# A nanobody against a winged helix-turn-helix regulator

The binder covers two patches on a winged helix-turn-helix transcriptional regulator from Hyphomicrobiales: a stretch of helix and loop with several acidic side chains, and a face of the C-terminal helix.

Target sequence: MDEIDPNLFRSQCVLTKSRRAARSVSRHFGRLIKPHGVTPSQASLLFALYGSEAASVSELADGMAIERSALTRNLRLLEESGLVEAQIGGRGGAKAYRLSSIGQAKLMEMVPLWHKAQDALRAKIGEDQWRQMQATLALLADL

Starting nanobody: DVQLQASGGGSVQAGGSLRLSCVASQNISYIGDLGWYRQVPGSQRERVALIVWDVAFYAGSVEGRFTISRDNAKNSIYLQMNNLKPEDSAVYYCRAHNGLQYWGQGTQVTVSS

This is the structural model for those sequences.
């Protein structure tokens, strides 16, 4: 009878561990940005659009490794809130998004909170582990 | 938008060296994720080297032979390729990731026996 040791699933599964880490980090940032009316997922989209020309759904999905349906839903919500705006006639006629002036102002209000959240994690993890974590996350994002 | 211009490819005999350069249109000092990829016709593009700030990673096939570096003052990314082998022949692309992906147009490296 071929059985797998339950400890391999519970202790070593990268799928489970990465999802758990992502949820914990999202709660950490969420506690600081929630008063501004955006979720961690919405905040990360605003960060990706900051300083960029308009980005298509395909470019955002590819860059952030997000399913297109989830991305489209979040972009619609951000558009309804006035934080992003759609631009018709992008590359190949594709719909593209950019930060609105209100969205840019909102993001600027969140910058001190973003620094606070980043600094708190960096202090807790330590400088060397922070650098290695950033590098490892980049590798995992590009599988 | 970040525009990337790769150069430095060419033909070289096995055992030789080449240095690839990639110049970015914007200040790269705030871009953490920079890399070099390569592609042989009919195959998927593969990561050769990645530098995240000051931490570098290499594909096993090139470790010890290739070195990735960045020069933020020159908005440039480099790939030093030593002890080249025929299997290193490919089109090499630089890549930047700042929340979105940006690719250079590529530079051909050909290594003859």
């Amino acid at each position: 009878m071929d059985e797998i040791d339950p400890n391999l699933f519970r202790s070593q599964c990268v799928l489970t561990k990465s999802r758990r880490a992502a949820r914990s980090v999202s709660r950490h940032f969420g506690r600081l940005i929630k008063p501004h009316g955006v979720t961690p997922s919405q905040a990360s989209l605003l960060f990706a659009l900051y300083g960029s020309e308009a980005a298509s759904v395909s470019e955002l999905a590819d860059g952030m490794a997000i399913e297109r349906s989830a991305l489209t839903r979040n972009l619609r919500l951000l558009e309804e809130s006035g934080l992003v705006e759609a631009q018709i006639g992008g590359r190949g006629g594709a719909k593209a998004y950019r930060l609105s002036s209100i969205g840019q102002a909102k993001l600027m209000e969140m910058v001190p909170l973003w620094h606070k959240a980043q600094d708190a994690l960096r202090a807790k993890i330590g400088e060397d582990q922070w650098r290695q974590m950033q590098a490892t996350l980049a590798l995992l994002a590009d599988l | 938008d970040v525009q990337l211009q790769a150069s430095g490819g060419g033909s070289v005999q096995a055992g030789g060296s080449l240095r690839l350069s990639c110049v970015a249109s914007q200040n790269i000092s705030y871009i953490g994720d920079l890399g070099w990829y390569r592609q042989v016709p009919g195959s998927q593009r593969e990561r050769v080297a990645l530098i995240v700030w000051d931490v570098a990673f290499y594909a096993g096939s090139v470790e010890g032979r290739f070195t990735i570096s960045r020069d933020n003052a020159k908005n440039s990314i480099y790939l030093q390729m030593n002890n080249l082998k025929p299997e290193d022949s490919a089109v090499y692309y630089c890549r930047a990731h700042n929340g979105l992906q940006y690719w250079g147009q590529g530079t051909q490296v050909t290594v003859s026996s």

Nothing here has been made or tested, so structures and outcomes alike are computed. Residues are numbered sequentially along each chain, without an antibody scheme. Each trial swaps binder residues in the best design so far, called the parent sequence, and is compared with it.

## CDR2 and CDR3 across the two patches

The binder's Asp54, in CDR2, forms a salt bridge with the target's Arg131. Does D54L reduce the hold on the target? Yes, the predicted hold is far weaker. No reliable binding arrangement emerges, probably because leucine cannot pair with arginine's positive charge.

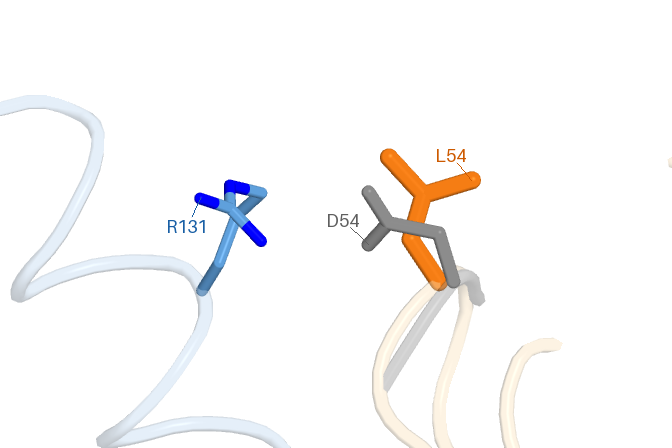
D54L laid onto the parent's pose beside the target's Arg131, with the old side chain gray, the new one orange and target residues blue. The close-ups each come from a single predicted structure, whose polar contacts are dashed; the text goes by what most predictions agree on, which may be fewer bonds.

In CDR3, Gly99 grazes the target's Ala48, Gly63 and Met64, while Leu100 rests on its Ala55 and Leu60. Is G99K + L100R harmful or helpful to the complex? Very harmful, in the prediction. The binder finds no convincing placement. Long, charged side chains may suit this largely nonpolar spot poorly, though neither swap can be blamed individually.

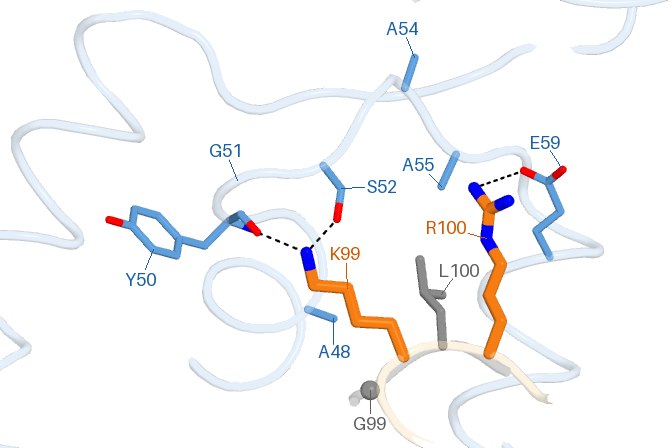
G99K + L100R near the target's Ala48, Ser52, Ala55 and Glu59.

Val55 in CDR2 lies against the target's Gln132 and Ala135, and His97 in CDR3 hydrogen-bonds to the backbone of its Gly63. Is V55I + H97W affinity-enhancing, affinity-reducing or neutral? Strongly affinity-enhancing, as modelled, and both swaps enter the parent sequence.

Ile55 additionally reaches Arg131, and Trp97 keeps the backbone bond. The binder's Asp1 gains a hydrogen bond to the target's Ser52, while the binder's Arg95 loses its salt bridge to Asp142. Larger side chains may fill the interface better, but this trial cannot divide the credit.

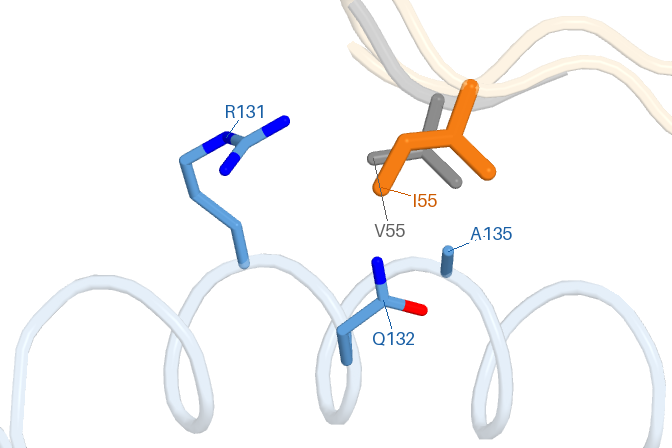
V55I with the target's Arg131, Gln132 and Ala135.

## CDR1 and CDR2 along the C-terminal helix

Asp33 in CDR1 only brushes the target's Ala138. Does D33M disrupt association? Yes, predicted association suffers. Met33 packs against Ala138, the binder's Trp53 gains packing and its Arg95 bridge returns. However, its Leu50 loses Ala138, its Tyr37 loses packing on Asp142, and its Asp1 loses the Ser52 bond. Methionine may be displacing useful neighbours.

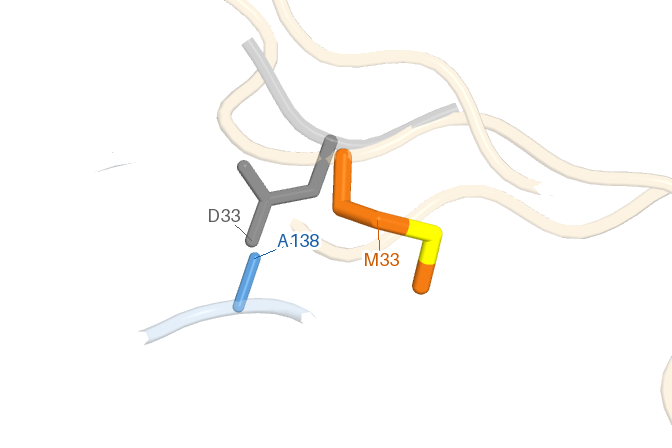
D33M beside the target's Ala138.

Is D33Y, at that same light contact with Ala138, a gain, a loss or a wash? A large predicted loss. Tyr33 settles on Ala138 and the binder's Leu100 reaches the target's Glu59; again the Arg95 bridge returns and the Asp1 bond goes. Both replacements add bulk and remove a negative charge, and either effect could be responsible.

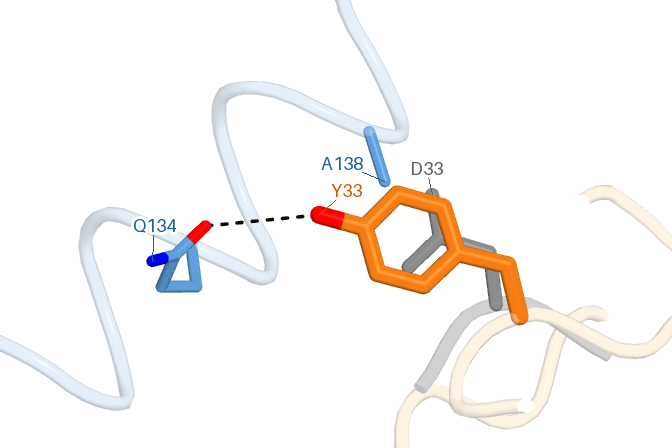
D33Y with the target's Gln134 and Ala138.

Phe57 in CDR2 covers the target's Ala135 and Leu139. Does F57N make a better binder? Yes, it is predicted to, and it is carried forward. Asn57 retains only the Leu139 contact, so the contacts do not explain the gain. Perhaps a smaller, polar side chain sits more comfortably here.

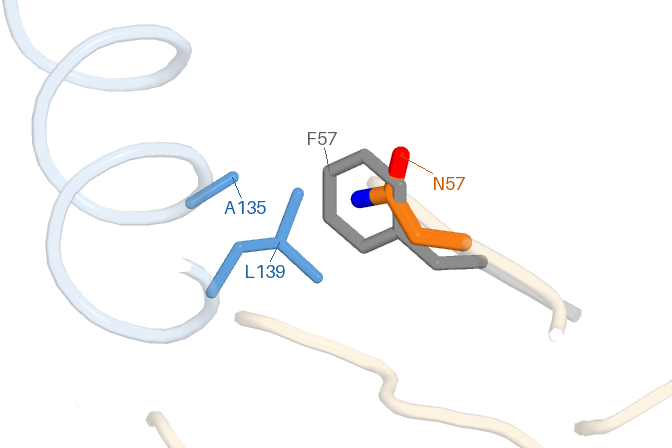
F57N with the target's Ala135 and Leu139.

Gly32 in CDR1 has no lasting contact with the target. Does G32S loosen the hold? No, the modelled hold becomes firmer, and Ser32 joins the parent sequence. Serine makes no steady contact either, but the binder's Trp53 now leans on the target's Arg131. Replacing flexible glycine may steady the neighbouring loops.

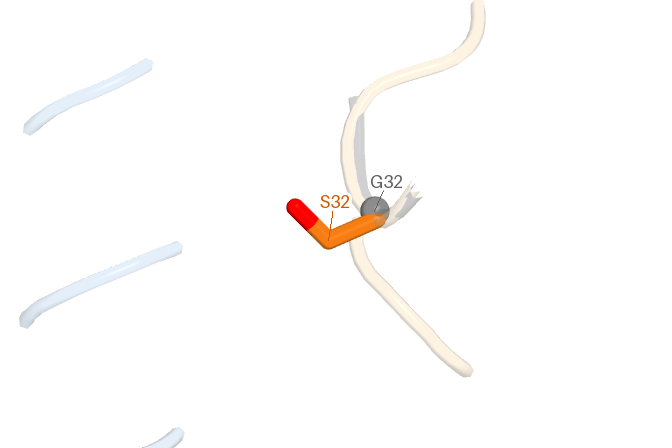
G32S, with no target residue close enough to be drawn.

## The acidic patch and the helix's alanines

Gln101 in CDR3 hydrogen-bonds to the target's Asp62. Is Q101N harmful or helpful? Neither; it is predicted to be roughly neutral and is not kept. The shorter amide makes the same bond, which probably explains the tolerance, although the binder's Ile55 slips off Gln132.

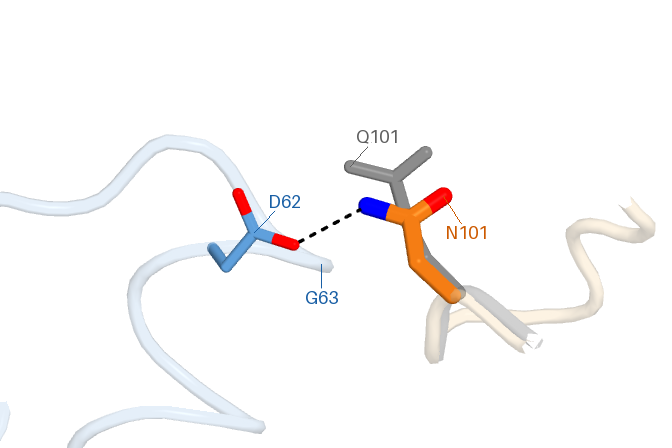
Q101N with the target's Asp62 and Gly63.

Val52 in CDR2 sits against the target's Gln134 and Ala135. How should V52R be classified? As sharply affinity-reducing, by prediction. The complex has no dependable modelled structure, suggesting that arginine is too large for a position so close to the helix.

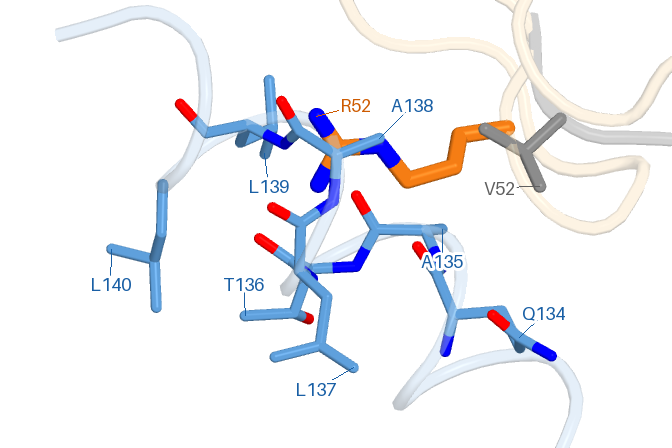
V52R laid onto the parent's pose, beside the target's Gln134, Ala135, Ala138 and Leu139.

Leu50 in CDR2 packs against the target's Ala138 and Leu139. Does L50I disrupt association? No, computed association is about the same, and leucine stays. Ile50 keeps both contacts, as might be expected of an equally sized nonpolar residue. The binder's Arg47 loses its bonds to Asp142, and its Ile55 loses Gln132, without evident cost.

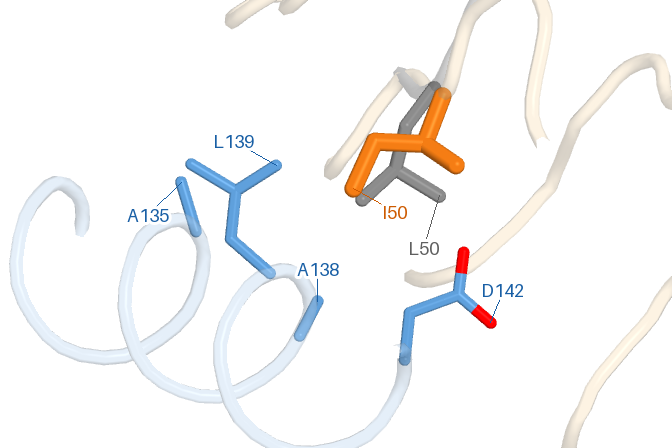
L50I with the target's Ala135, Ala138, Leu139 and Asp142.

Tyr102 in CDR3 just skims the target's Ser52. Is Y102L a gain, a loss or a wash? A predicted wash, so tyrosine remains. Leu102 has no steady contact. The binder's Gln101 trades its Asp62 hydrogen bond for packing, its Ile55 leaves Gln132, and its Asp1 moves away from the like-charged Glu53. These small shifts may cancel out.

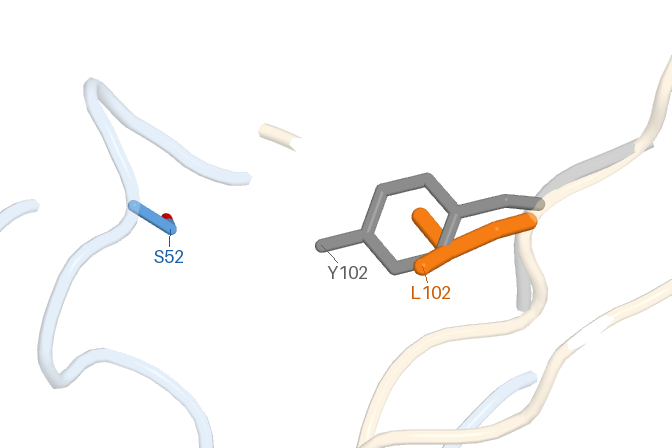
Y102L near the target's Ser52.

## Around the target's Arg131, Gly63 and Ala135

The binder's Asp54 pairs with Arg131, and its Leu100 rests on the target's Ala55 and Leu60. Does D54Q + L100Y make a better binder? No, a much worse one is predicted.

Tyr100 adds packing on the target's Ala48 and Glu59 and a hydrogen bond to the Ala48 backbone, but Gln54 scarcely reaches Arg131. The binder's Arg47 also loses its bond to the Asp142 backbone. Given D54L, the missing salt bridge is the likelier cause, though tyrosine could contribute.

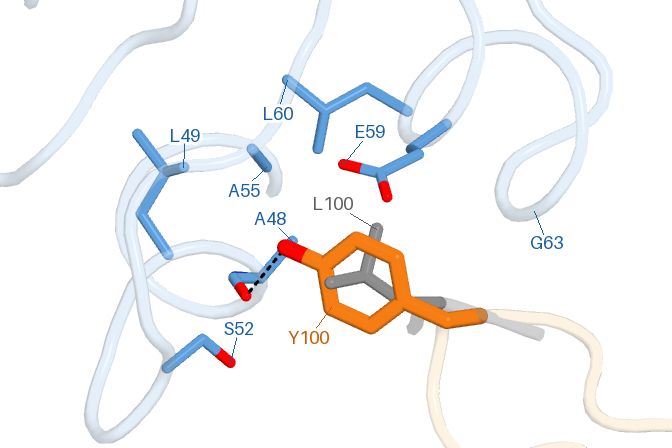
L100Y with the target's Ala48, Ala55, Glu59 and Leu60.

The binder's Trp97 hydrogen-bonds to the backbone of the target's Gly63. Does W97H, restoring the starting residue, reduce the hold? Yes, the computed hold weakens. His97 makes the same bond and the Arg95 bridge returns, but the binder's Trp53 leaves Arg131 and its Gln101 loses the Asp62 bond. Tryptophan therefore helps in this parent sequence, perhaps because its larger ring braces CDR3.

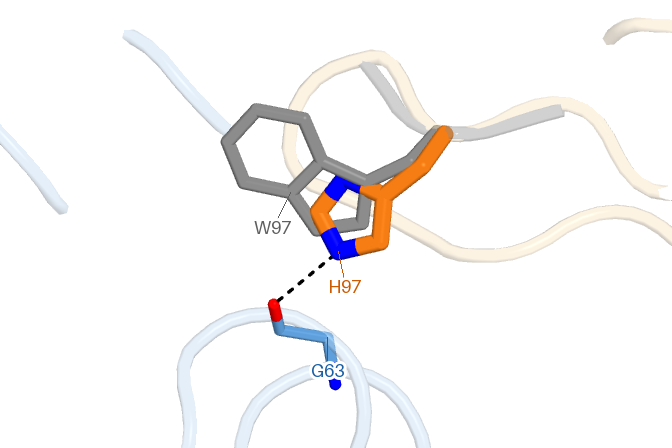
W97H beside the target's Gly63.

Is V52I, where the binder's valine meets Gln134 and Ala135, harmful or helpful? Harmful, the prediction says. Ile52 keeps those contacts and adds Ala138, but the binder's Leu50 comes off Leu139. Even one extra carbon may push the binder away from the helix.

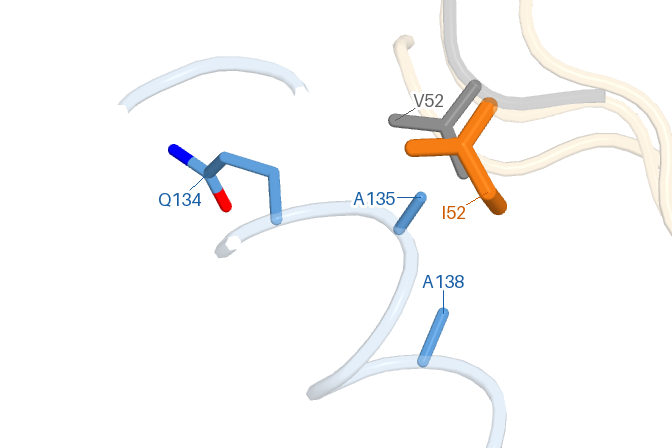
V52I with the target's Gln134, Ala135 and Ala138.

The binder's Gly99 lies lightly by the target's Ala48, Gly63 and Met64. Does G99A enhance affinity, reduce it or leave it alone? The predicted effect is neutral, and glycine stays. Ala99 packs on Ala48, so a methyl group apparently fits but adds little.

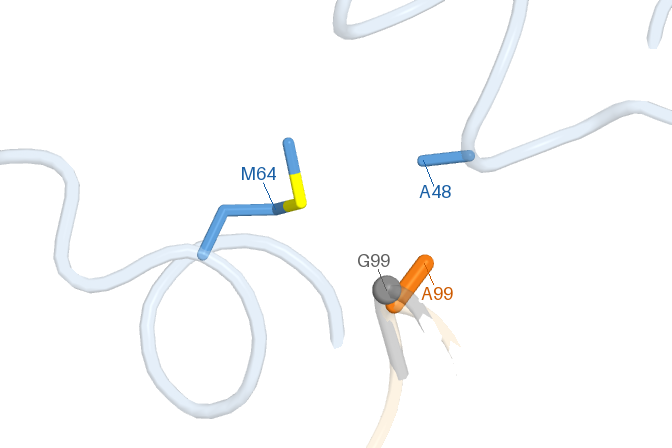
G99A with the target's Ala48 and Met64.

Does V52H, again replacing the valine against Gln134 and Ala135, disrupt association? Yes, severely, as modelled. His52 touches the same residues, but the binder's Arg47 loses its Asp142 backbone bond and its Trp53 loses Arg131. Like arginine and isoleucine, histidine is larger than valine, which points to limited room.

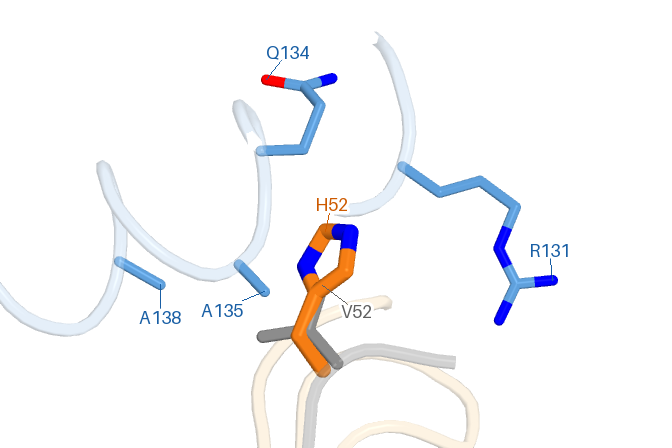
V52H with the target's Arg131, Gln134, Ala135 and Ala138.

Is D54E, at the binder's salt bridge to Arg131, a gain, a loss or a wash? A wash in the prediction, leaving aspartate in place. Glu54 preserves the bridge. Together with the uncharged replacements, this suggests that charge matters more here than length.

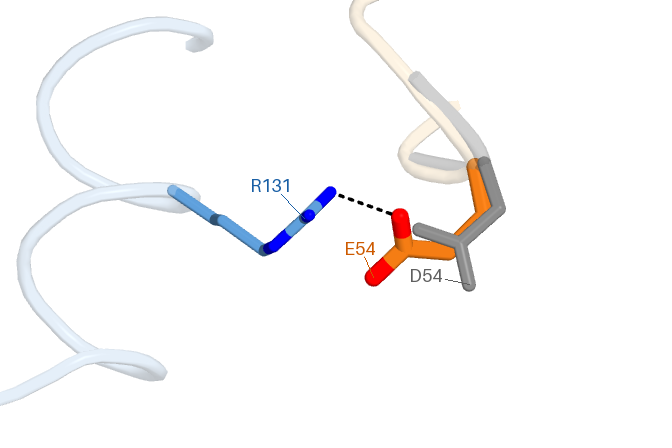
D54E with the target's Arg131.

## What this target wants from a binder

The best design carries G32S + V55I + F57N + H97W. It has a confidently modelled interface and is predicted to bind far better than the starting nanobody.

Final sequence: DVQLQASGGGSVQAGGSLRLSCVASQNISYISDLGWYRQVPGSQRERVALIVWDIANYAGSVEGRFTISRDNAKNSIYLQMNNLKPEDSAVYYCRAWNGLQYWGQGTQVTVSS

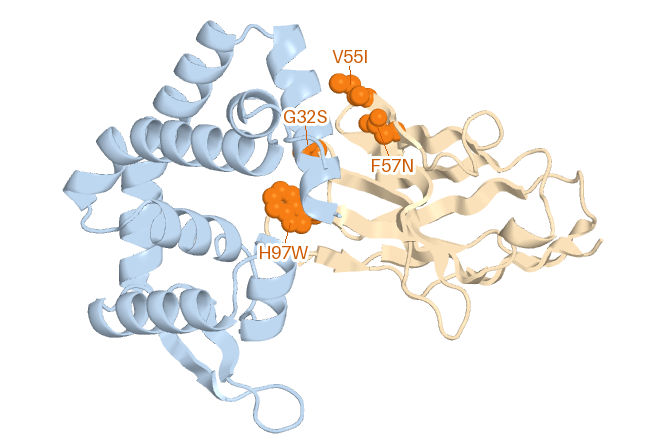
The whole final complex, with the target pale blue, the binder pale orange and side chains that differ from the start as orange spheres.

Along the C-terminal helix, the predictions favor an acidic binder residue at 54 facing Arg131, a compact valine at 52, and leucine or isoleucine at 50 over Ala138 and Leu139. Asparagine beats phenylalanine at 57, and serine beats glycine at 32, probably indirectly. The binder's Trp53 and Ile55 pack around Arg131, though isoleucine's benefit is never isolated, and its framework Tyr37 and Arg47 engage Asp142.

On the other patch, they favor tryptophan at binder position 97, bonded to the Gly63 backbone. Either amide serves at 101 beside Asp62, and glycine or alanine at 99. Leu100 covers the target's Ala55 and Leu60, and is only ever replaced alongside another swap.

The predictions argue against removing the charge at 54, enlarging 52, putting bulky uncharged residues at 33, or making both 99 and 100 basic. Added contacts alone are a poor guide, since several variants gain them and still fare worse.